# Fitting a nanobody to an apolar patch on Hsp90

An apolar patch bordered by charged side chains poses two problems at once: a binder must cover the greasy surface while leaving the nearby charges with partners or access to water. This site on the heat-shock protein Hsp90 from *Dialister invisus* was of that kind, with phenylalanine, leucine and valine lying beside aspartate, glutamate and lysine.

Target sequence: MNEAIVEKVKALIAAPSCYAGLKKIAEEYIAALGSDREKEAGRKLVAELEADVLSIDDVLAFFESDAGEKTFGVKQAAAYAAHAREVKAKGGKWCDCPACAPGREILDRKEELC

Starting nanobody: EVQLVESGGRLVRTGGSLRLSCAASGRTSRLQAIGWFRQAPGKEREVVAAIFRFLGATWHADFVKGRFTISRDNAKNTVYLQMNSLKPEDTAVYYCAAAWRPSLKVEDYDYWGQGTQVTVSS

Here is the predicted structure of the unmutated complex.
């Protein structure tokens, strides 16, 4: 029905950084298109995205923490923190990774899924 | 303002499996981490696994890697710990905890459940 949103959901699913739980919910949304379950699947997707898509400040805090270092390794956490600082310096407010960018775009249009 | 209620702890045999649940309620939307901790008799409370708001990233302590898996269901405000290949040394009270900032340190967790007992018999 909404081809632009569906395109972003498919991009989200294909992103290497897409968390498995988010991917599953996004896939369930695609499977529910055109059915009477579409609106509920859309609400579930919006709720999951609101939990998973973070502000650039939250991303920076994560990669500067021991959690970020232990989860991704010291070198990689430092690289992701540096990228987050660059995004913030350019006026970006949100995480721009391959999953977060389409996720943010879906959230900006969340009423279209309900 | 945040309440955590653990469930699922029980007696199981060595090699068995168990899933713990942590139901979160209250003002949960800005929590940055939910973790599972355990405390065996006479020992300090230690982090077992954590799940972070950042993309659902997870961390597992080395002593449980390959055996335990943390997961979450945001629609139910519930975090799970799937425990497989259980050993007697896994016997402990397991606590769910939540933090306003990403961390693996016990002292950084702001809210704690009352704990659920897991006992692994020989």
């Amino acid at each position: 029905m909404n081809e632009a949103i569906v395109e972003k959901v498919k991009a989200l699913i294909a992103a290497p950084s897409c968390y498995a739980g988010l991917k599953k919910i996004a896939e369930e949304y695609i499977a529910a298109l055109g059915s009477d379950r579409e609106k509920e699947a859309g609400r579930k997707l919006v709720a999951e995205l609101e939990a998973d898509v973070l502000s650039i400040d939250d991303v920076l805090a994560f990669f500067e923490s021991d959690a970020g270092e232990k989860t991704f390794g010291v070198k990689q956490a430092a690289a992701y923190a540096a990228h987050a600082r660059e995004v913030k310096a350019k006026g970006g407010k949100w995480c721009d990774c391959p999953a977060c960018a389409p996720g943010r775009e879906i959230l900006d249009r969340k009423e279209e899924l309900c | 303002e945040v309440q955590l209620v653990e469930s699922g702890g029980r007696l199981v045999r060595t090699g068995g499996s168990l899933r713990l649940s942590c139901a979160a309620s209250g003002r949960t939307s800005r929590l940055q981490a939910i973790g599972w901790f355990r405390q065996a008799p006479g020992k300090e409370r230690e982090v077992v696994a954590a799940i972070f708001r950042f993309l659902g990233a997870t961390w597992h302590a080395d002593f449980v890697k390959g055996r335990f898996t943390i997961s979450r269901d945001n629609a139910k405000n519930t975090v799970y710990l799937q425990m497989n290949s259980l050993k007697p040394e896994d016997t402990a009270v397991y606590y769910c905890a939540a933090a306003w900032r990403p961390s693996l340190k016990v002292e950084d967790y702001d809210y704690w459940g009352q704990g659920t007992q897991v006992t692994v018999s020989s």

All structures and effects on binding were computed by a predictive model, not measured. Numbering runs sequentially along each chain and follows no antibody scheme.

The starting nanobody contacted the site mainly through its CDR2 and CDR3 loops, with help from the framework. Each candidate introduced mutations into the running best, initially this nanobody.

## Glutamine in place of Pro102, valine in place of Leu104

In CDR3, Pro102 rested on target Phe62 and Ser65. Leu104 lay against target Ala67 and Lys70, with a backbone hydrogen bond to Asp66. The candidate scored far below the start, and no reliable bound structure emerged. Losing proline's rigidity or leucine's reach may have unsettled the loop.

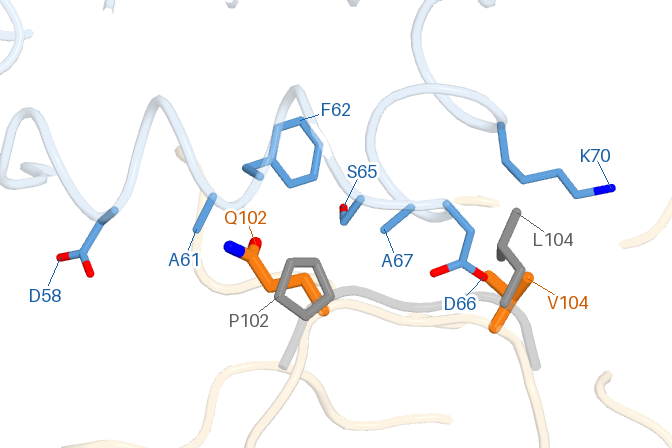
Glutamine and valine in place of Pro102 and Leu104 near target Phe62 and Asp66, with old side chains gray, new ones orange and target residues blue. Throughout, dashed lines are the polar contacts of just the one model drawn; some don't hold up in repeat predictions, and the text doesn't count them.

## Tyrosine in place of Phe52

The ring of Phe52 in CDR2 touched target Phe62 and Ala67. Adding a hydroxyl was predicted to impair binding. Tyrosine kept both contacts, but the binder's Arg53 lost a hydrogen bond to the backbone of target Glu50. The hydroxyl may have been awkward to accommodate between apolar neighbors.

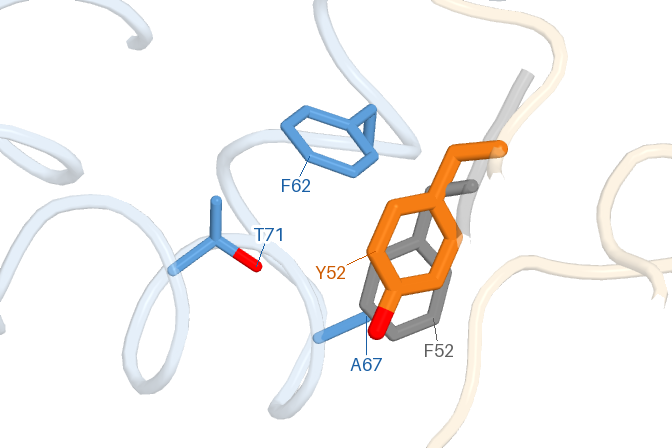
Tyrosine in place of Phe52, beside target Phe62, Ala67 and Thr71.

## Glycine in place of Gln32, phenylalanine in place of Ser103

Gln32 in CDR1 only grazed target Leu54 and Asp58, as Ser103 in CDR3 did target Asp66 and Ala67. Computed binding went down sharply, and the nanobody could not be placed with confidence. Either a looser CDR1 or a crowded CDR3 could have been responsible.

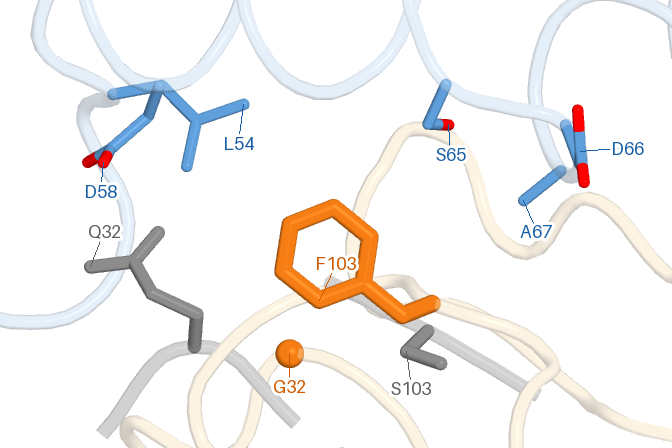
Glycine and phenylalanine in place of Gln32 and Ser103, with target Asp58 and Asp66.

## Serine in place of Arg53

Arg53 in CDR2 formed a salt bridge with target Asp58, leaned on Leu54 and hydrogen-bonded to the backbone of Glu50 and Ala51. Serine underperformed in silico. Only the contact with target Leu54 survived, suggesting that a long, positive side chain suited this acidic border.

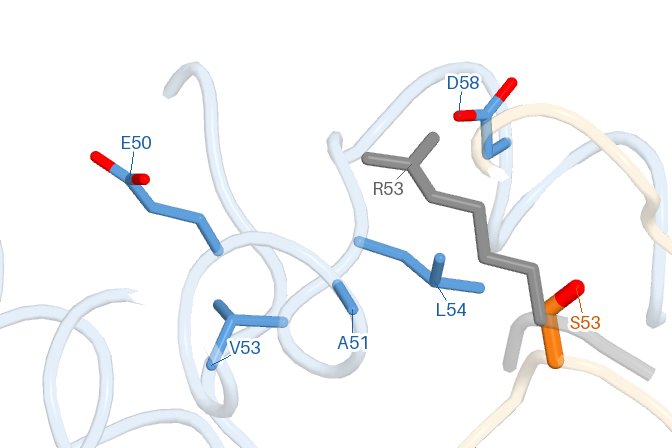
Serine in place of Arg53, near target Ala51, Leu54 and Asp58.

## Histidine in place of Gln32, glycine in place of Arg101

Gln32 sat at the fringe of target Leu54 and Asp58, while Arg101 in CDR3 had no lasting target contact. The pair was computed to be unfavorable, although histidine packed against target Asp58 and hydrogen-bonded to it. The contacts did not explain the loss.

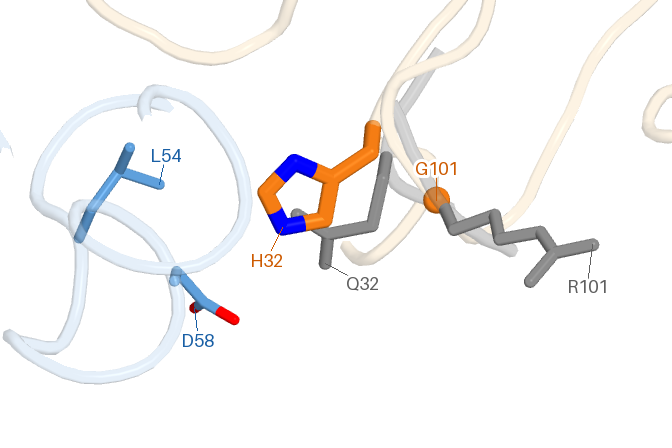
Histidine and glycine in place of Gln32 and Arg101, with target Leu54 and Asp58.

## Phenylalanine in place of Leu55, tyrosine in place of Leu104

Leu55 in CDR2 touched target Cys100, and Leu104 met target Ala67 and Lys70. This candidate underperformed badly in silico, yielding no dependable complex. One or both rings may have fitted poorly, but their effects could not be separated.

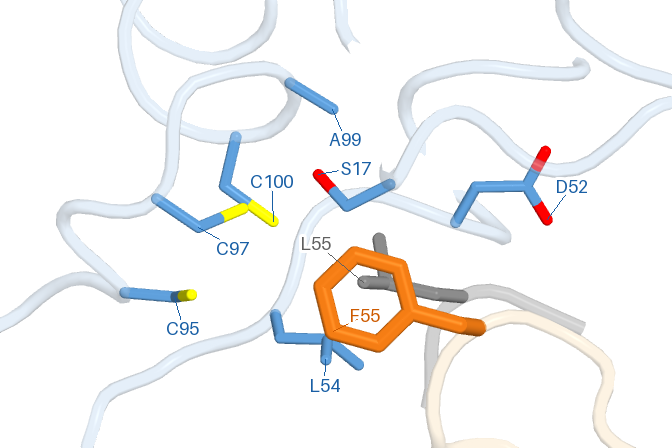
Phenylalanine in place of Leu55, near target Cys95, Cys97 and Cys100.

## Arginine in place of Ser103

Ser103 made only glancing contact with target Asp66 and Ala67. Arginine was predicted to impair binding severely, leaving the bound arrangement uncertain. A nearby acid did not guarantee a salt bridge, perhaps because this part of the loop needed a small residue.

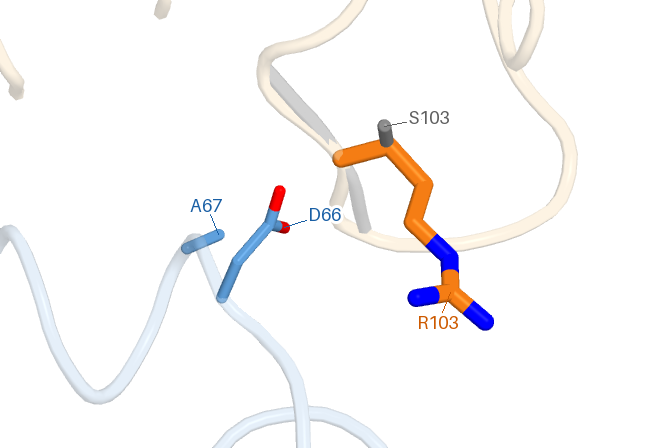
Arginine in place of Ser103, beside target Asp66 and Ala67.

## Histidine in place of Leu55

Leu55 offered only apolar contact, with target Cys100. Histidine outperformed it in silico and entered the running best. The new ring lay against target Leu54 and hydrogen-bonded to the backbone of Ser17, a bond that leucine's side chain cannot make and a plausible source of the gain. Elsewhere, binder Arg72 traded its salt bridge with target Asp52 for contact with Tyr19, and binder Pro102 reached target Ala61.

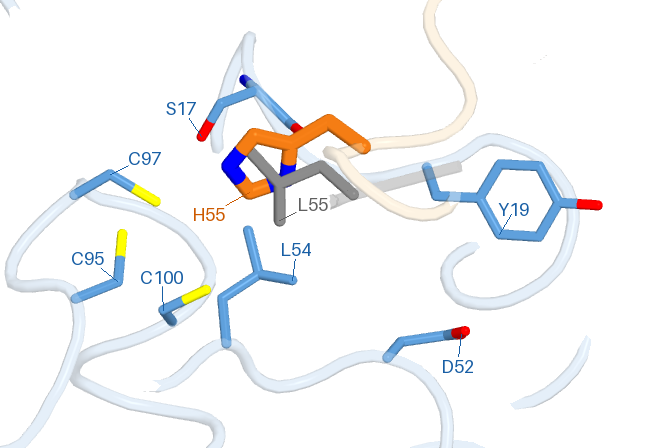
Histidine in place of Leu55, near target Ser17, Leu54 and Cys100.

## Alanine in place of Ser29, methionine in place of Phe54

Ser29 in CDR1 had no steady partner on the target, whereas Phe54 in CDR2 nestled among target Leu54, Val59, Phe62, Phe63 and Phe72. Computed binding was essentially unchanged, and neither mutation was kept. Methionine reached all but target Phe72, which binder Ala57 picked up, while binder His55 lost its hydrogen bond. A long apolar chain apparently covered enough of the patch here.

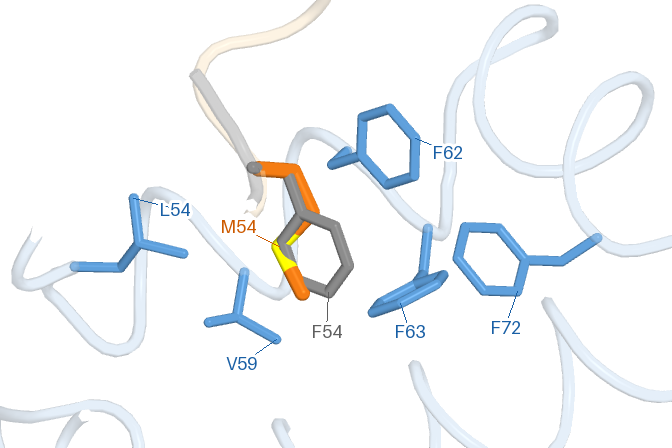
Methionine in place of Phe54, among target Val59, Phe62, Phe63 and Phe72.

## Lysine in place of Arg53, glutamine in place of His55

Arg53 paired with target Asp58 and bonded to the backbone of Ala51 and Val53. His55 bonded to target Ser17, and both touched target Leu54. The candidate scored below the running best. Lysine retained only the leucine contact, and glutamine hardly reached the target. The lost polar links probably outweighed new ones from binder Gln32 and Arg72 to target Asp58 and Asp52, respectively.

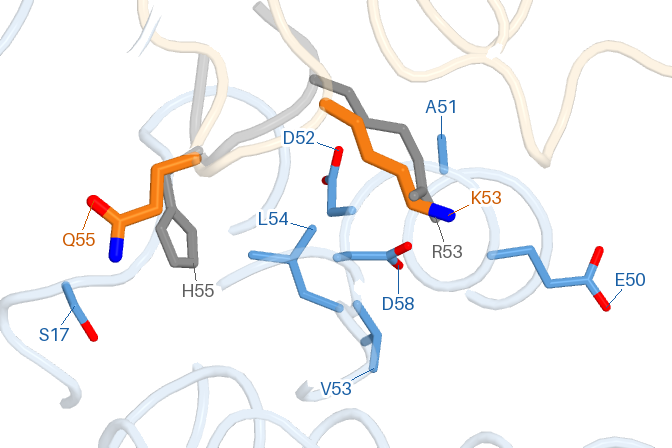
Lysine and glutamine in place of Arg53 and His55, with target Ser17, Leu54 and Asp58.

## Phenylalanine in place of His55, arginine in place of Ser103

His55 engaged target Ser17 and Leu54, while Ser103 skimmed target Asp66 and Ala67. Together the mutations were computed to be strongly unfavorable. Phenylalanine gave up the hydrogen bond and settled against target Tyr19, Leu22, Asp52 and Cys100, while arginine found no firm partner. Its earlier showing alone made arginine a likely contributor.

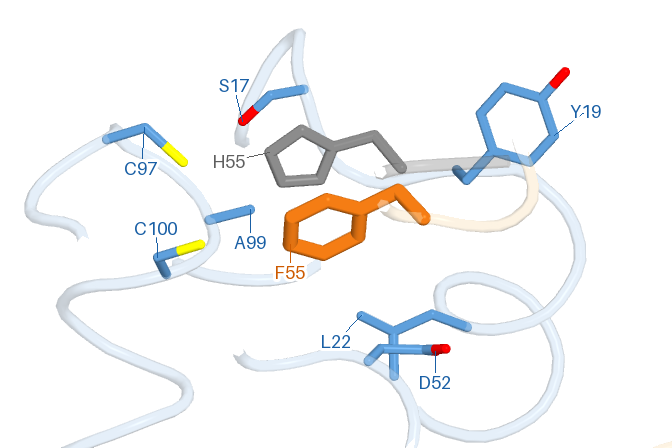
Phenylalanine in place of His55, near target Ser17, Tyr19, Leu22 and Cys100.

## Tyrosine in place of Phe54, histidine in place of Lys105

Phe54 covered the apolar patch, and Lys105 in CDR3 rested against target Asp66. Computed binding went up, and both mutations joined His55 in the running best. Tyrosine preserved the ring's contacts, and His105 hydrogen-bonded to target Asp66 as binder Leu104 lost its backbone bond there. Binder Gln32 and Arg72 gained hydrogen bonds to target Asp58 and Tyr19, and binder Ala57 met target Phe72. Better polar pairing around an intact core may explain the gain, though neither mutation was tested alone.

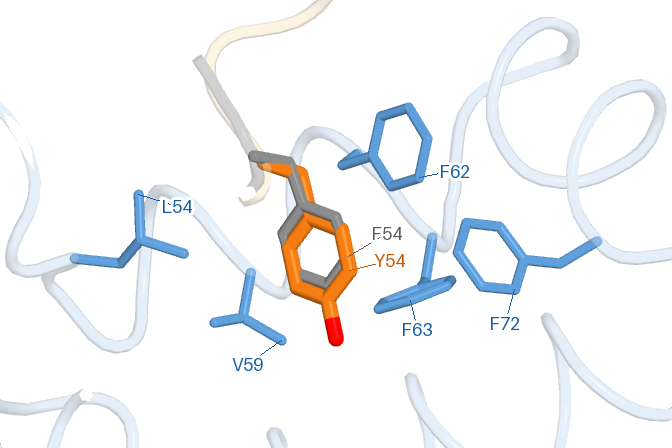
Tyrosine in place of Phe54, among target Leu54, Phe62, Phe63 and Phe72.

## Lysine in place of both Phe52 and Tyr54

These binder rings shared target Phe62 and together spanned the apolar patch. The candidate scored far below the running best, with no credible binding geometry. Burying charges on a greasy surface is costly, which probably compounded the loss of aromatic packing.

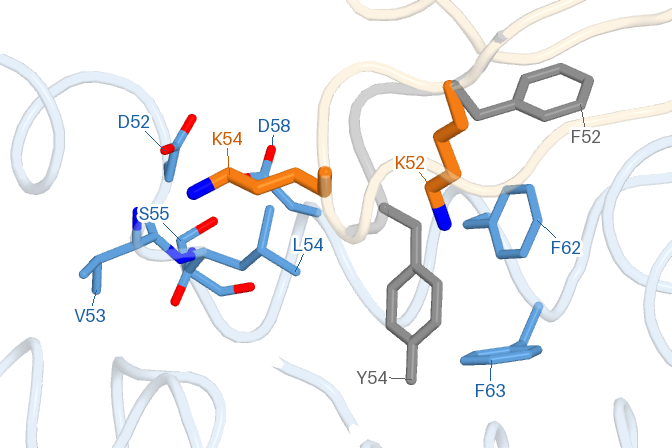
Lysines in place of Phe52 and Tyr54, overlaid on the earlier design's pose near target Leu54, Phe62 and Phe63.

## Valine in place of Tyr54

Tyr54 contacted target Leu54, Val59, Phe62, Phe63 and Phe72. With valine, computed binding dropped steeply. It reached only target Phe62 and Phe63, and binder His55 and Asn74 also lost contacts. Although apolar, valine seemed too short to fill the space.

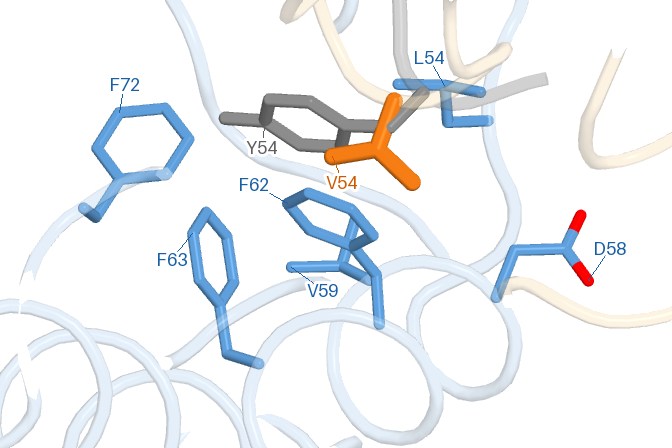
Valine in place of Tyr54, with target Val59, Phe62, Phe63 and Phe72.

## Methionine in place of Tyr54, tyrosine in place of Leu104

Tyr54 occupied the central patch, and Leu104 lay on target Ala67 and Lys70. The combination was predicted to impair binding greatly. Tyr104 kept leucine's contacts, but methionine missed target Phe72, and binder Gln32, Arg53 and His55 all lost hydrogen bonding. Since methionine had been tolerated earlier, any cost from it presumably depended on the surrounding sequence.

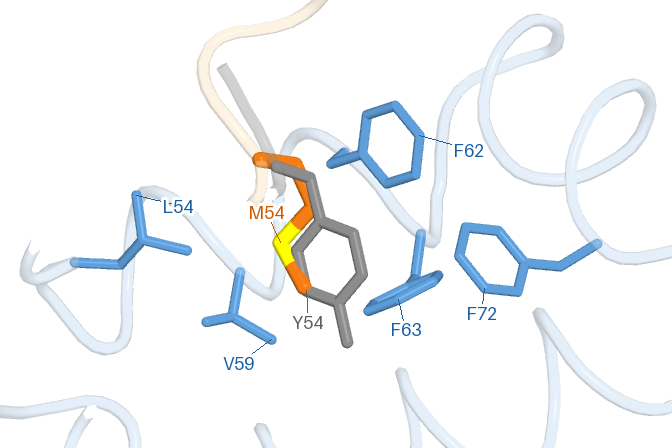
Methionine in place of Tyr54, among target Leu54, Phe62, Phe63 and Phe72.

## Tyrosine in place of Leu104

Leu104, against target Ala67 and Lys70, was now mutated alone. The candidate scored about level with the running best and was not retained. Tyrosine kept both partners and added target Asp66. The preceding loss therefore pointed to methionine, either by itself in that background or combined with Tyr104.

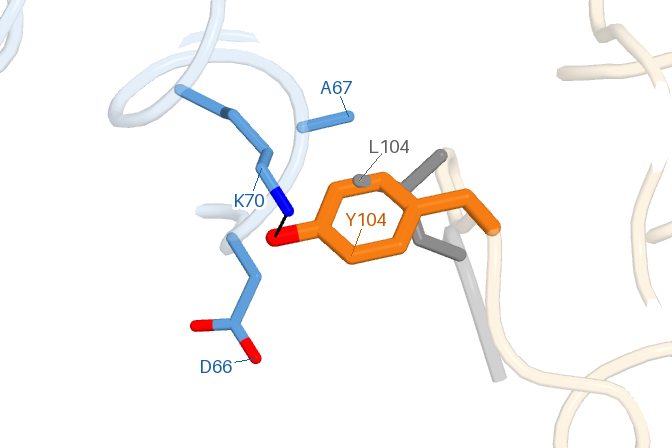
Tyrosine in place of Leu104, beside target Asp66, Ala67 and Lys70.

## Glutamate in place of Ala57

Ala57 in CDR2 touched target Phe72. The mutation was computed to be roughly neutral, so alanine stayed. Glutamate maintained the contact, possibly through its carbon chain with the charge facing water.

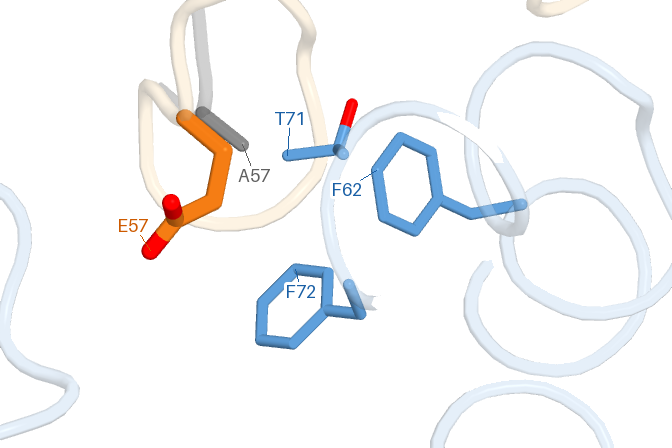
Glutamate in place of Ala57, near target Phe62, Thr71 and Phe72.

## Valine in place of Ile34, lysine in place of Arg53

Ile34 in CDR1 had no persistent target contact. Arg53 lay along target Leu54 and Asp58, forming a salt bridge with the latter and bonding to the backbone of Ala51 and Val53. The candidate outperformed the running best in silico and replaced it. Valine likewise made no steady contact. Lysine lost the backbone bonds but kept the packing and, unlike in its pairing with Gln55, the salt bridge. These contacts did not account for the gain, and neither mutation could be credited alone.

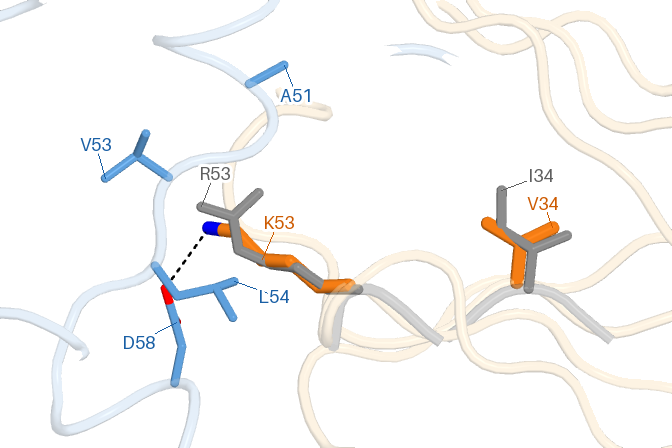
Valine and lysine in place of Ile34 and Arg53, with target Leu54 and Asp58.

## The nanobody with Val34, Lys53, Tyr54, His55 and His105

The overall best design carried these five mutations. It scored far above the start, and its interface was predicted with confidence.

Final sequence: EVQLVESGGRLVRTGGSLRLSCAASGRTSRLQAVGWFRQAPGKEREVVAAIFKYHGATWHADFVKGRFTISRDNAKNTVYLQMNSLKPEDTAVYYCAAAWRPSLHVEDYDYWGQGTQVTVSS

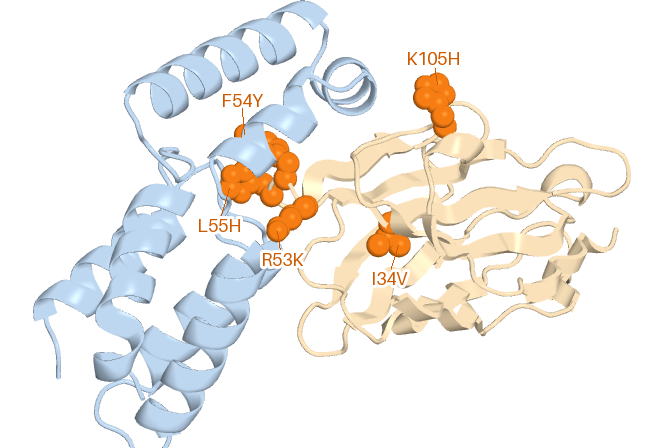
The final complex, with the target pale blue, the binder pale orange and the mutated side chains as orange spheres.

## What the predictions favored

CDR2 carried the center of the interface. The predictions favored a large aromatic residue at binder position 54, covering target Leu54, Val59, Phe62, Phe63 and Phe72, with phenylalanine at binder position 52 alongside. They also favored a positive side chain at position 53 that reached target Asp58, and histidine at 55 bonded to the backbone of target Ser17.

In CDR3, the best design kept Pro102 on target Ala61 and Phe62, a small Ser103, and Leu104, where tyrosine alone was tolerated. Its His105 supplied a hydrogen bond to target Asp66. Binder Gln32, Trp59, Arg72 and Asn74 completed the rim.

The predictions argued against shortening binder position 53 or 54 to serine or valine, respectively, adding a hydroxyl at 52, putting lysines on the apolar patch, and adding bulk at 103. Overall, they preferred a well-covered apolar center ringed by polar groups able to reach their partners.